Mutating a minibinder against a DsrE family protein

The target is a DsrE family protein from Theionarchaea archaeon: MRIGIMLLTGPYQCESSDTVLHVVEAFLRKGHIVEGVFLFMDGVYNMNKYVNPSGERSIVELMDRVGERVPITACSACAQFRGMKKEFSTKNITLGGLGDLVRLMQKCDRFLVFGG

The starting design is a 64-residue minibinder: RTLRVYESDAGLSPFLRAMLEAAAKRGVTVNVFTVKDDDDDDDDESREERLREEVRRVLRVVEQ

Backbone model:
């Protein structure tokens, strides 16, 4: 099964970032194809390498490791509205637009939306 | 195919909802998992169990 994922909420905002991390791992372990993860609205905070609170498990680093295996795209416009620059992005997450989202959804049998 | 919303769909913007509906019309099965407001329980054990249950729920949905 070909699966796409959208994440609407930031790290430490709710459990949705953790859910996406574990769900992607579970889908890959079951032999599914994860076509990509799209970070939308507040979800773009999951790409920001400066979101690294002392003494906490780093959600952004874990998401970046997922990005080594699965394409992760953060909405560029959403990032701009939140004052984020291109260099804020972690190594394995790409800035993109709604065209990238449409292309992701076109590849998928199932599209899952988390957060909101 | 099918747009499925498993919680209230009042939390999706009209723009996002329209995009998801268009994908569903092209044959993509769409599932939406909204955030539940139950963060008052700070017990690490309870959080881990809630996470496990949510992952199991998502897997059950996808495998149908």
């Amino acid at each position: 099964m070909r699966i796409g994922i959208m994440l609407l909420t930031g790290p430490y905002q709710c459990e949705s970032s953790d859910t996406v991390l574990h769900v992607v791992e579970a889908f890959l372990r079951k032999g599914h194809i994860v076509e990509g993860v799209f970070l939308f609205m507040d979800g773009v905070y999951n790409m920001n390498k400066y979101v690294n609170p002392s003494g906490e498990r780093s959600i952004v680093e874990l998401m970046d490791r997922v990005g080594e295996r699965v394409p992760i795209t953060a909405c560029s416009a959403c990032a701009q509205f939140r004052g984020m620059k291109k260099e804020f992005s972690t190594k394995n997450i790409t800035l993109g637009g709604l065209g990238d989202l449409v292309r992701l959804m076109q590849k998928c049998d199932r599209f899952l939306v988390f957060g909101g | 195919r099918t747009l499925r919303v498993y919680e209230s769909d009042a939390g999706l913007s009209p723009f996002l909802r329209a995009m998801l509906e268009a994908a569903a019309k092209r044959g993509v099965t769409v599932n939406v998992f909204t955030v539940k407001d139950d963060d008052d329980d700070d017990d690490d054990e309870s959080r881990e169990e809630r996470l496990r249950e949510e992952v199991r729920r998502v897997l059950r949905v996808v495998e149908q």

Every structure and every effect on binding described here is a computer prediction, with nothing measured.

Do tyrosine in place of the binder's Leu16, tryptophan in place of Val28 and lysine in place of Val62 give better affinity than the starting design has? No, predicted affinity is far poorer, and the binder no longer has a reliable placement. Leu16 had rested against the target's Met6, Leu8 and Phe40, Val28 against its Arg110, and Val62 against its Phe27, Arg110 and Leu112. Extra bulk, or a positive charge beside that arginine, could be responsible. The starting design remains the current lead.

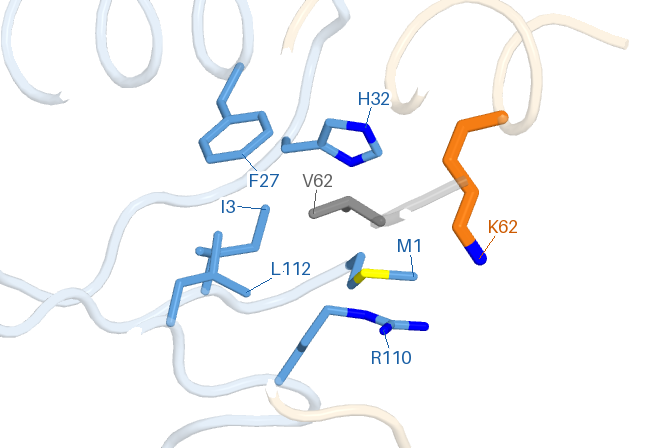
Lysine in place of Val62, overlaid on the starting pose near the target's Phe27, Arg110 and Leu112, with the old side chain gray, the new one orange and target residues blue. Dashes in these pictures mark polar contacts in a single prediction; the text follows the consensus of the predictions, so the two can differ.

Does asparagine in place of Glu54, on the binder's second helix, bring about stronger binding? Yes, stronger binding is predicted. The glutamate simply lay against the target's Thr19, while asparagine keeps that contact and hydrogen bonds to both Thr19 and Glu15. Trading a negative charge for a hydrogen bond donor probably suits this acidic spot. This becomes the current lead.

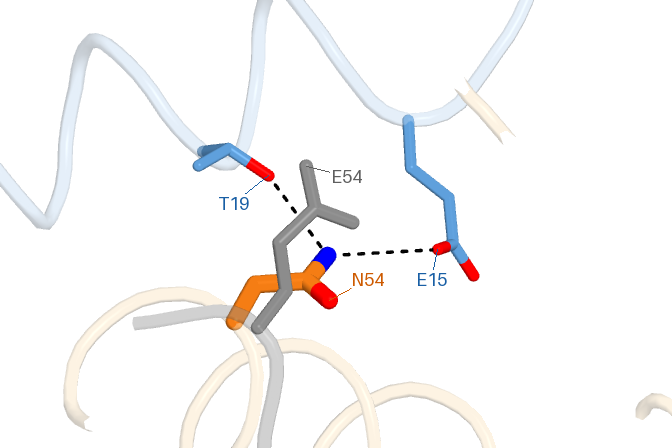
Asparagine in place of Glu54, with the target's Glu15 and Thr19.

Is binding increased, decreased or unchanged by aspartate in place of the binder's Val58? It is sharply decreased in the prediction, which finds no dependable arrangement for the complex. Valine sat against the target's Val23 and Phe114, and burying a charge between such greasy side chains is likely to be costly. Valine stays.

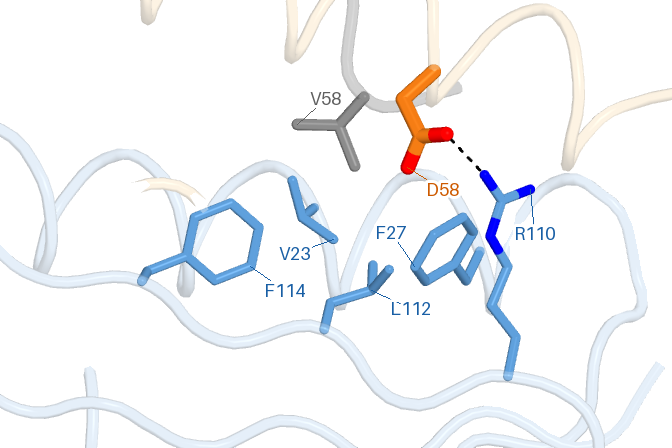
Aspartate in place of Val58, with target residues including Val23 and Phe114.

Do alanine in place of the binder's Val35 and aspartate in place of Asn54 improve binding? No, predicted binding is worse, and neither is kept. Alanine, on the binder's second strand, retains valine's contact with the target's Cys14 and also meets Gly115. Aspartate loses asparagine's hydrogen bonds and puts a negative charge close to the target's Glu15. That repulsion is the likelier cause, though this step cannot separate the two mutations.

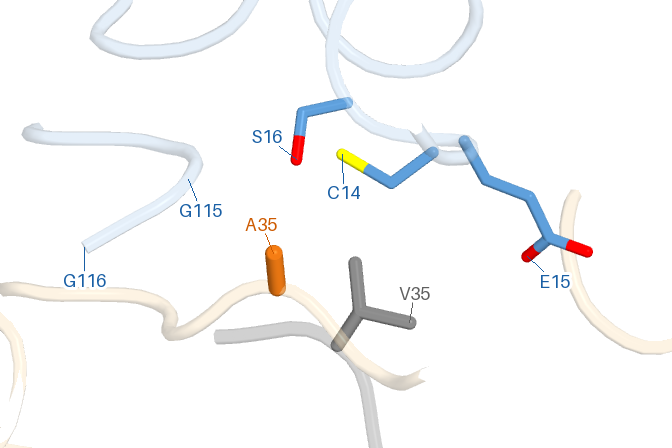
Alanine in place of Val35, with target residues including Cys14 and Gly115.

Would isoleucine in place of the binder's Val35 be a gain or a loss? Neither, by the prediction. It exchanges the target's Cys14 for Glu15, Thr19 and Phe114, and makes a backbone hydrogen bond with Gly115. Meanwhile the binder's Asn54 lets go of Thr19 and its Asp37 comes near the like-charged Glu15, so the changes may cancel. The current lead stands.

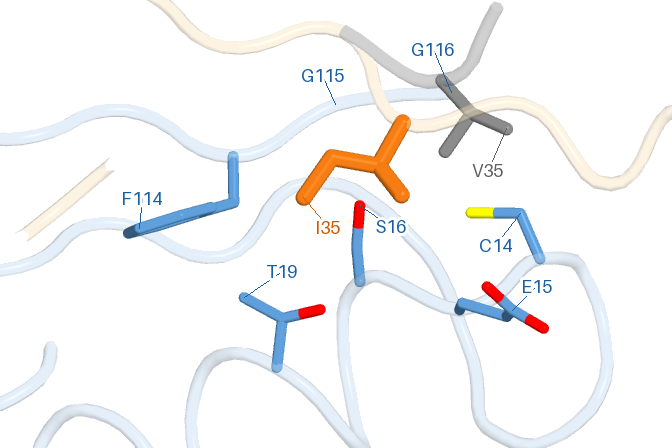
Isoleucine in place of Val35, with target residues including Glu15, Thr19, Phe114 and Gly115.

If the binder differed only by leucine in place of Asn31, how would its affinity compare? Predicted affinity is comparable. Either residue pairs the binder's second strand with the target's Phe111 and Val113 through backbone hydrogen bonds, which need no particular side chain. Leucine adds a hydrophobic contact with the target's Leu112, apparently too little to matter alone, and is not adopted in this step.

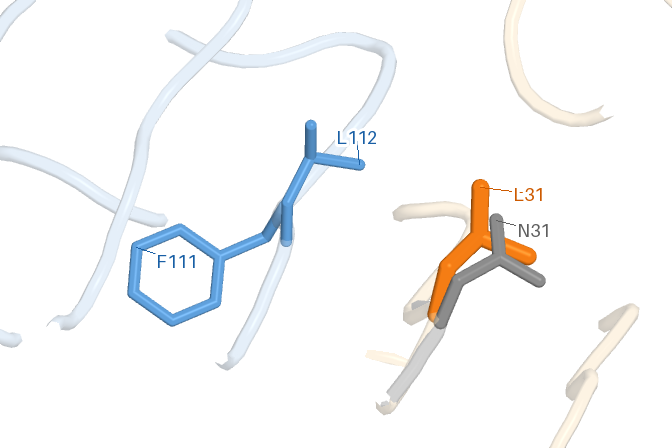
Leucine in place of Asn31, with the target's Phe111 and Leu112.

Do tyrosine in place of the binder's Val32 and glutamate in place of Gln64 give better affinity than the current lead has? No, computed affinity is about equal, so the lead holds. Tyrosine keeps valine's contact with the target's Val113 and reaches Gly115, suggesting room for a ring. At the binder's tail, glutamine only grazed the target's Arg110, and glutamate finds no lasting partner.

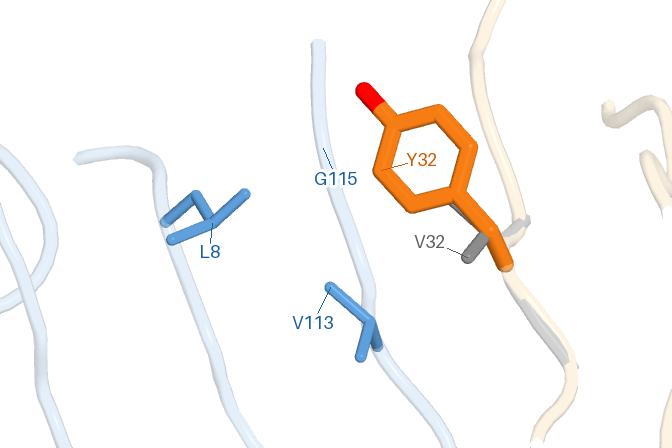
Tyrosine in place of Val32, with the target's Leu8, Val113 and Gly115.

Do glycine in place of the binder's Ala23 and threonine in place of Val55 bring about stronger binding? No, modelled binding weakens, and both are dropped. Alanine nestled against the target's Met105, which glycine hardly reaches. Valine met the target's His22 and Val23, while the more polar threonine keeps only Val23. Each mutation gives up some nonpolar contact, and both may make their helices less stable.

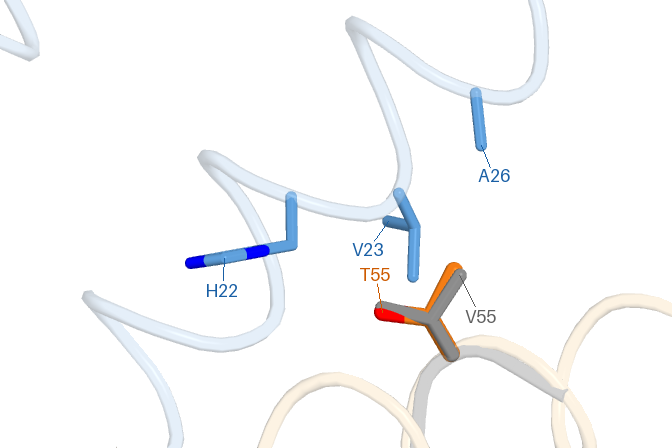
Threonine in place of Val55, with the target's His22, Val23 and Ala26.

Is binding increased, decreased or unchanged by tyrosine in place of the binder's Phe33, isoleucine in place of Val35 and alanine in place of Val61? It is predicted to decrease, so the current lead stays. Tyrosine preserves phenylalanine's contacts with the target's Leu112 and Phe114 and its backbone pairing. Isoleucine shifts from the target's Cys14 to Glu15, Ser16 and Gly115, and neither residue at 61 holds the target steadily. Isoleucine was neutral alone, which casts suspicion on the other two, but the contacts offer no clear explanation.

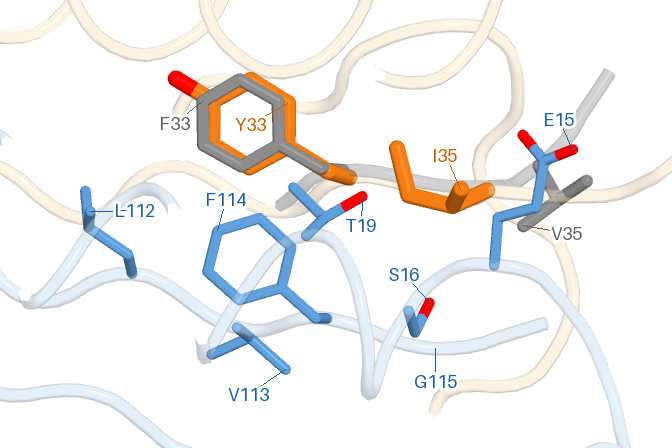
Isoleucine in place of Val35 and tyrosine in place of Phe33, with target residues including Glu15, Leu112 and Phe114.

Do arginine in place of the binder's Thr2, isoleucine in place of Val35 and threonine in place of Asn54 improve binding? No, the prediction is roughly neutral, and none is kept. Position 2 makes no sustained contact either way. Threonine loses asparagine's hydrogen bonds and just brushes the target's Thr19, while isoleucine meets its Glu15, Ser16, Phe114 and Gly115. Perhaps isoleucine compensates, or perhaps avoiding a negative charge at 54 matters more than those hydrogen bonds.

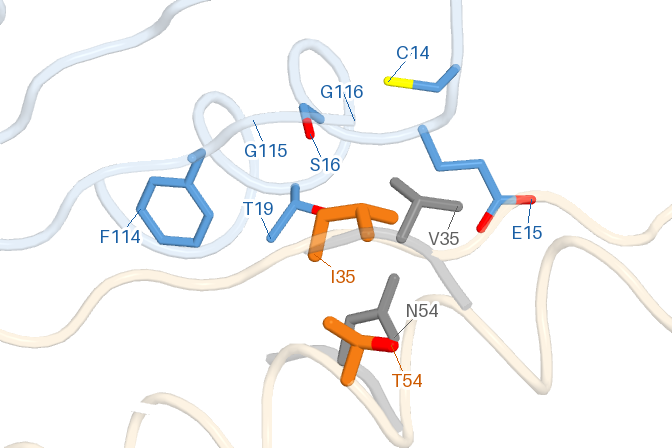
Isoleucine in place of Val35 and threonine in place of Asn54, with target residues including Glu15, Ser16 and Thr19.

Would leucine in place of both Val30 and Val62 in the binder be a gain or a loss? A large predicted loss, and both valines stay. Leu30 presses more fully against the target's Phe111, but the binder's Leu20 loses its hold on Phe111 and Val113. Leu62 touches the target's Phe27 and Arg110, yet gives up Met1, Leu112 and the backbone hydrogen bond to Arg110. Either larger side chain may be crowding a snug interface.

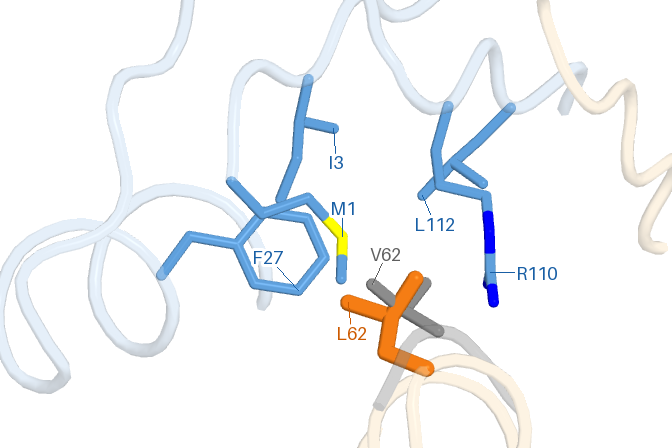
Leucine in place of Val62, with target residues including Met1, Phe27, Arg110 and Leu112.

How would affinity compare with leucine in place of the binder's Asn31, isoleucine in place of Val58 and alanine in place of Val62? Predicted affinity is higher, and all three enter the current lead. Leu31 adds contact with the target's Leu112, and Ile58 puts more hydrocarbon against the same Val23 and Phe114 that valine met. Ala62 loses the target's Met1 but keeps Phe27, Leu112 and the backbone hydrogen bond to Arg110. The gain comes even though the binder's Asn54 loses its contacts. Leu31 was neutral alone, so a better fit of the second helix is plausible, but no single mutation can claim the credit.

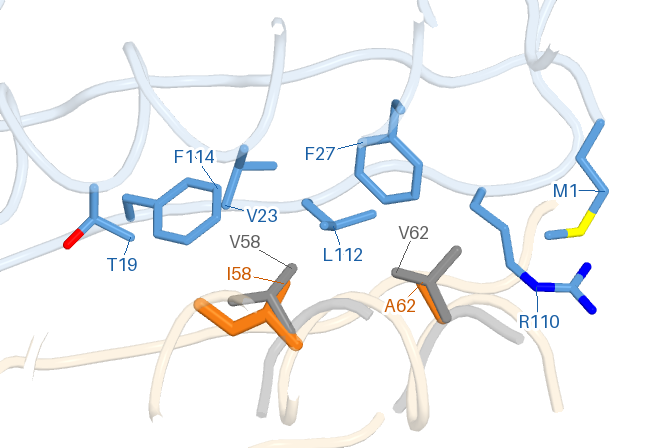
Alanine in place of Val62 and isoleucine in place of Val58, with target residues including Val23, Phe27, Leu112 and Phe114.

Does isoleucine in place of Val35 give this updated binder better affinity? No, expected affinity is about equal, and the current lead is unchanged. Isoleucine trades the target's Cys14 for Glu15, Ser16 and a backbone hydrogen bond with Gly115. The binder's Asp37 again approaches Glu15, which may offset any benefit.

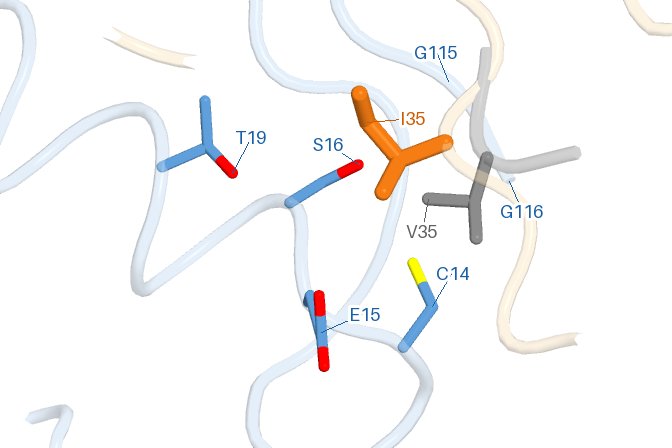
Isoleucine in place of Val35, with target residues including Cys14, Glu15, Ser16 and Gly115.

Does proline in place of both Leu12 and Asp38, in the binder's loops, bring about stronger binding? No, predicted binding weakens, and the prolines are discarded. Leu12 lightly touched the target's Leu8 and Val113, Asp38 had no regular partner, and neither proline engages the target. So small a change in contacts explains little, though proline may restrict the loops unfavorably.

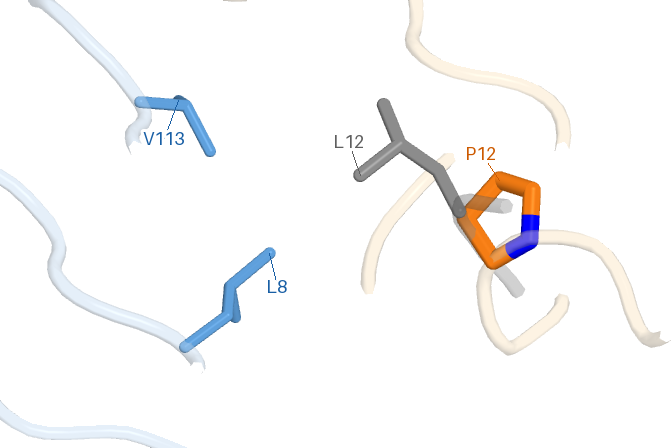
Proline in place of Leu12, with the target's Leu8 and Val113.

Is binding increased, decreased or unchanged by phenylalanine in place of the binder's Asp38? It is essentially unchanged in the prediction, so aspartate stays. The ring reaches the target's Glu15, where aspartate made no lasting contact, but a charged neighbor probably offers a hydrophobic ring little reward.

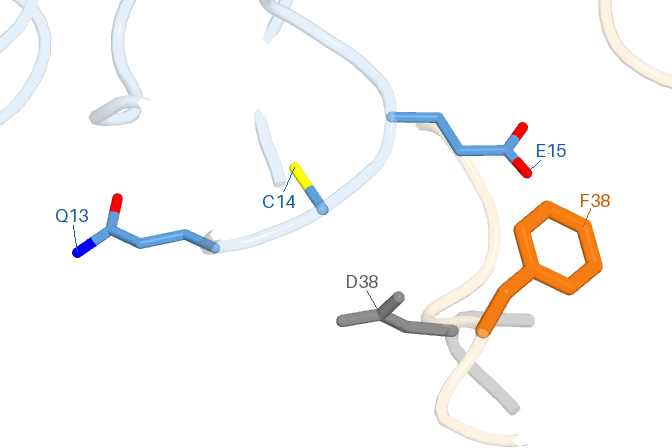
Phenylalanine in place of Asp38, with the target's Gln13, Cys14 and Glu15.

Do methionine in place of the binder's Leu12, alanine in place of Leu20 and leucine in place of Ala23 improve binding? No, predicted binding is much worse, and the current lead holds. Met12 loses leucine's faint contacts, Ala20 abandons the target's Phe111 and Val113, and Leu23 reaches Phe111 as well as Met105. The binder's first helix seems to shift, with its Phe15 leaving the target's Leu98 and its Leu16 leaving Met6 and Phe40. Moving bulk along this helix likely spoils its fit.

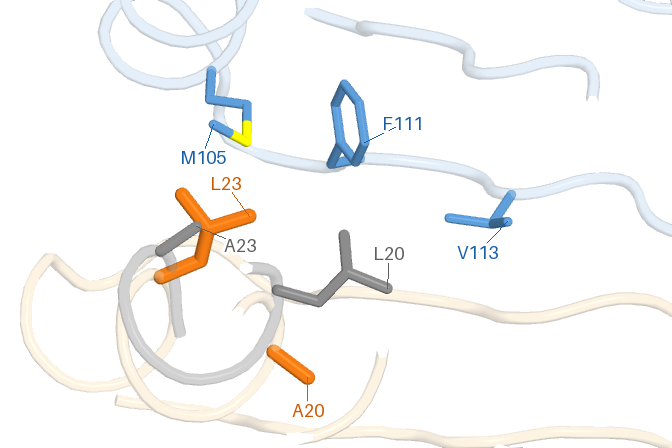
Leucine in place of Ala23 and alanine in place of Leu20, with the target's Met105, Phe111 and Val113.

Would leucine in place of the binder's Asp38 and glutamine in place of Glu63 be a gain or a loss? Neither, as computed, and they are not retained. Leu38 only skims the target around Glu15. Gln63 keeps glutamate's contact with the target's Met1 and its hydrogen bond to His32, but loses the salt bridge with Lys30, which may therefore be dispensable.

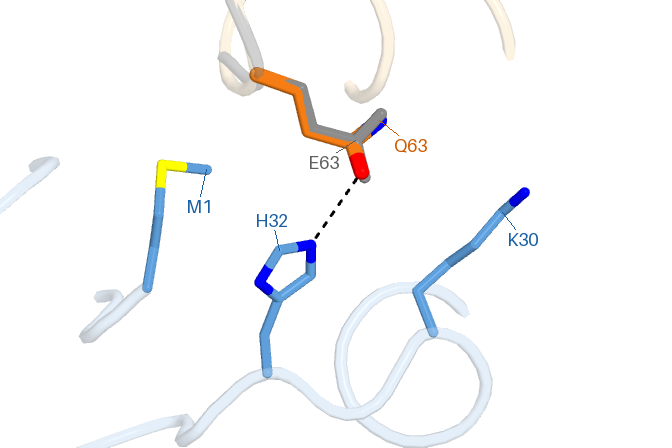
Glutamine in place of Glu63, with the target's Met1, Lys30 and His32.

If the binder differed only by phenylalanine in place of Leu16, how would its affinity compare? Predicted affinity is lower, so leucine stays. The ring still meets the target's Met6 and Phe40 but loses Leu8. This pocket seems to prefer leucine's branched shape to a flat ring, which also fits the earlier result that included tyrosine here.

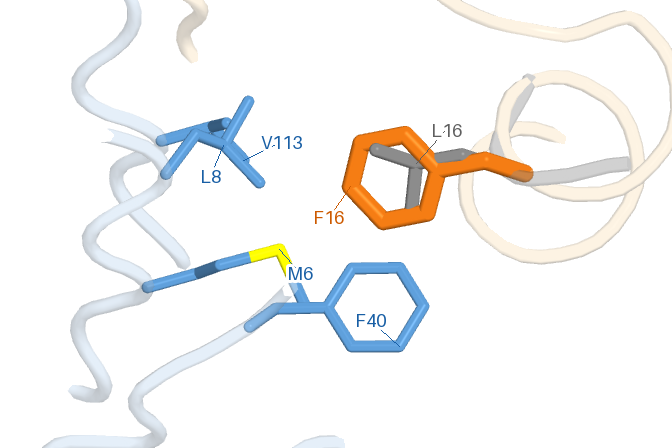
Phenylalanine in place of Leu16, with the target's Met6, Leu8, Phe40 and Val113.

Do isoleucine in place of the binder's Val35 and arginine in place of Asn54 give better affinity than the current lead has? Yes, predicted affinity is better, and both are kept. Isoleucine again moves from the target's Cys14 to Glu15, Ser16 and Gly115. Asn54 had no stable contact in the current lead, whereas arginine forms a salt bridge with the target's Glu15 and a hydrogen bond to Thr19. Since isoleucine alone was neutral, the long, positive arginine probably drives the gain, possibly with isoleucine's help.

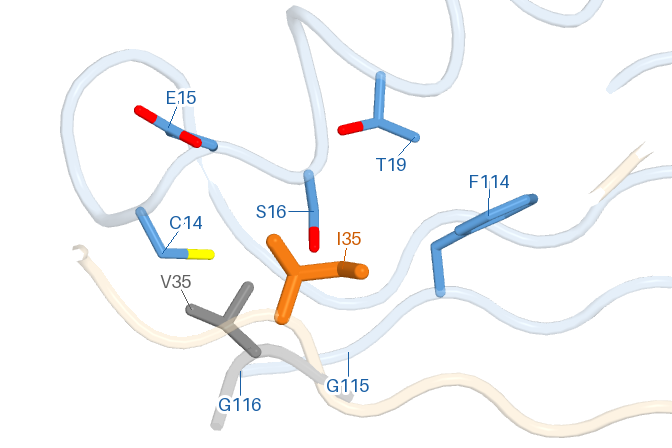
Isoleucine in place of Val35, with target residues including Glu15, Ser16 and Gly115.

That design is the best overall. It carries Leu31, Ile35, Arg54, Ile58 and Ala62, has a confidently modelled interface, and is predicted to bind far better than the starting design.

Its sequence is: RTLRVYESDAGLSPFLRAMLEAAAKRGVTVLVFTIKDDDDDDDDESREERLRERVRRILRVAEQ

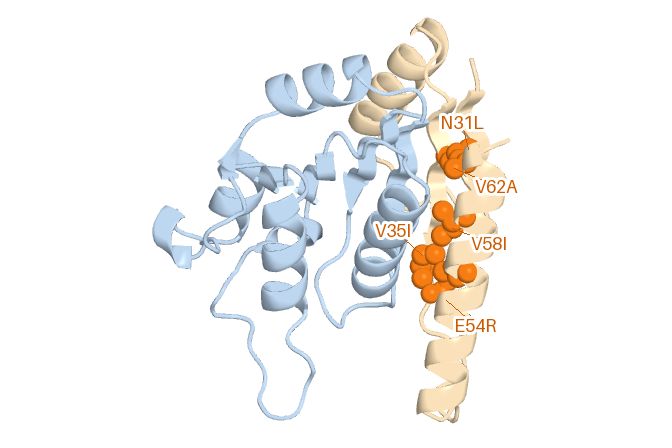
The final complex, with the target pale blue, the binder pale orange and the side chains that differ from the start shown as orange spheres.

The predictions favor a binder that pairs a strand, here residues 29 to 35, with the target's backbone from Asp109 to Gly115, and sets a well-fitted hydrophobic helix on either side. On the first helix they favor keeping Leu16 against the target's Met6, Leu8 and Phe40, Leu20 against its Phe111 and Val113, and a small Ala23 against its Met105. On the second they favor nonpolar residues at 55 and 58 over the target's Val23, and a small one at 62 beside its Phe27. Binder position 54 does best with a positive charge that can reach the target's Glu15, while positions 35 and 38 offer little on their own.

The predictions argue against a charge at binder position 58, an acid at 54 and a ring at 16. Less certainly, because these mutations came in groups, they also argue against extra bulk at 30 or 62, trimming Leu20 and prolines in the loops.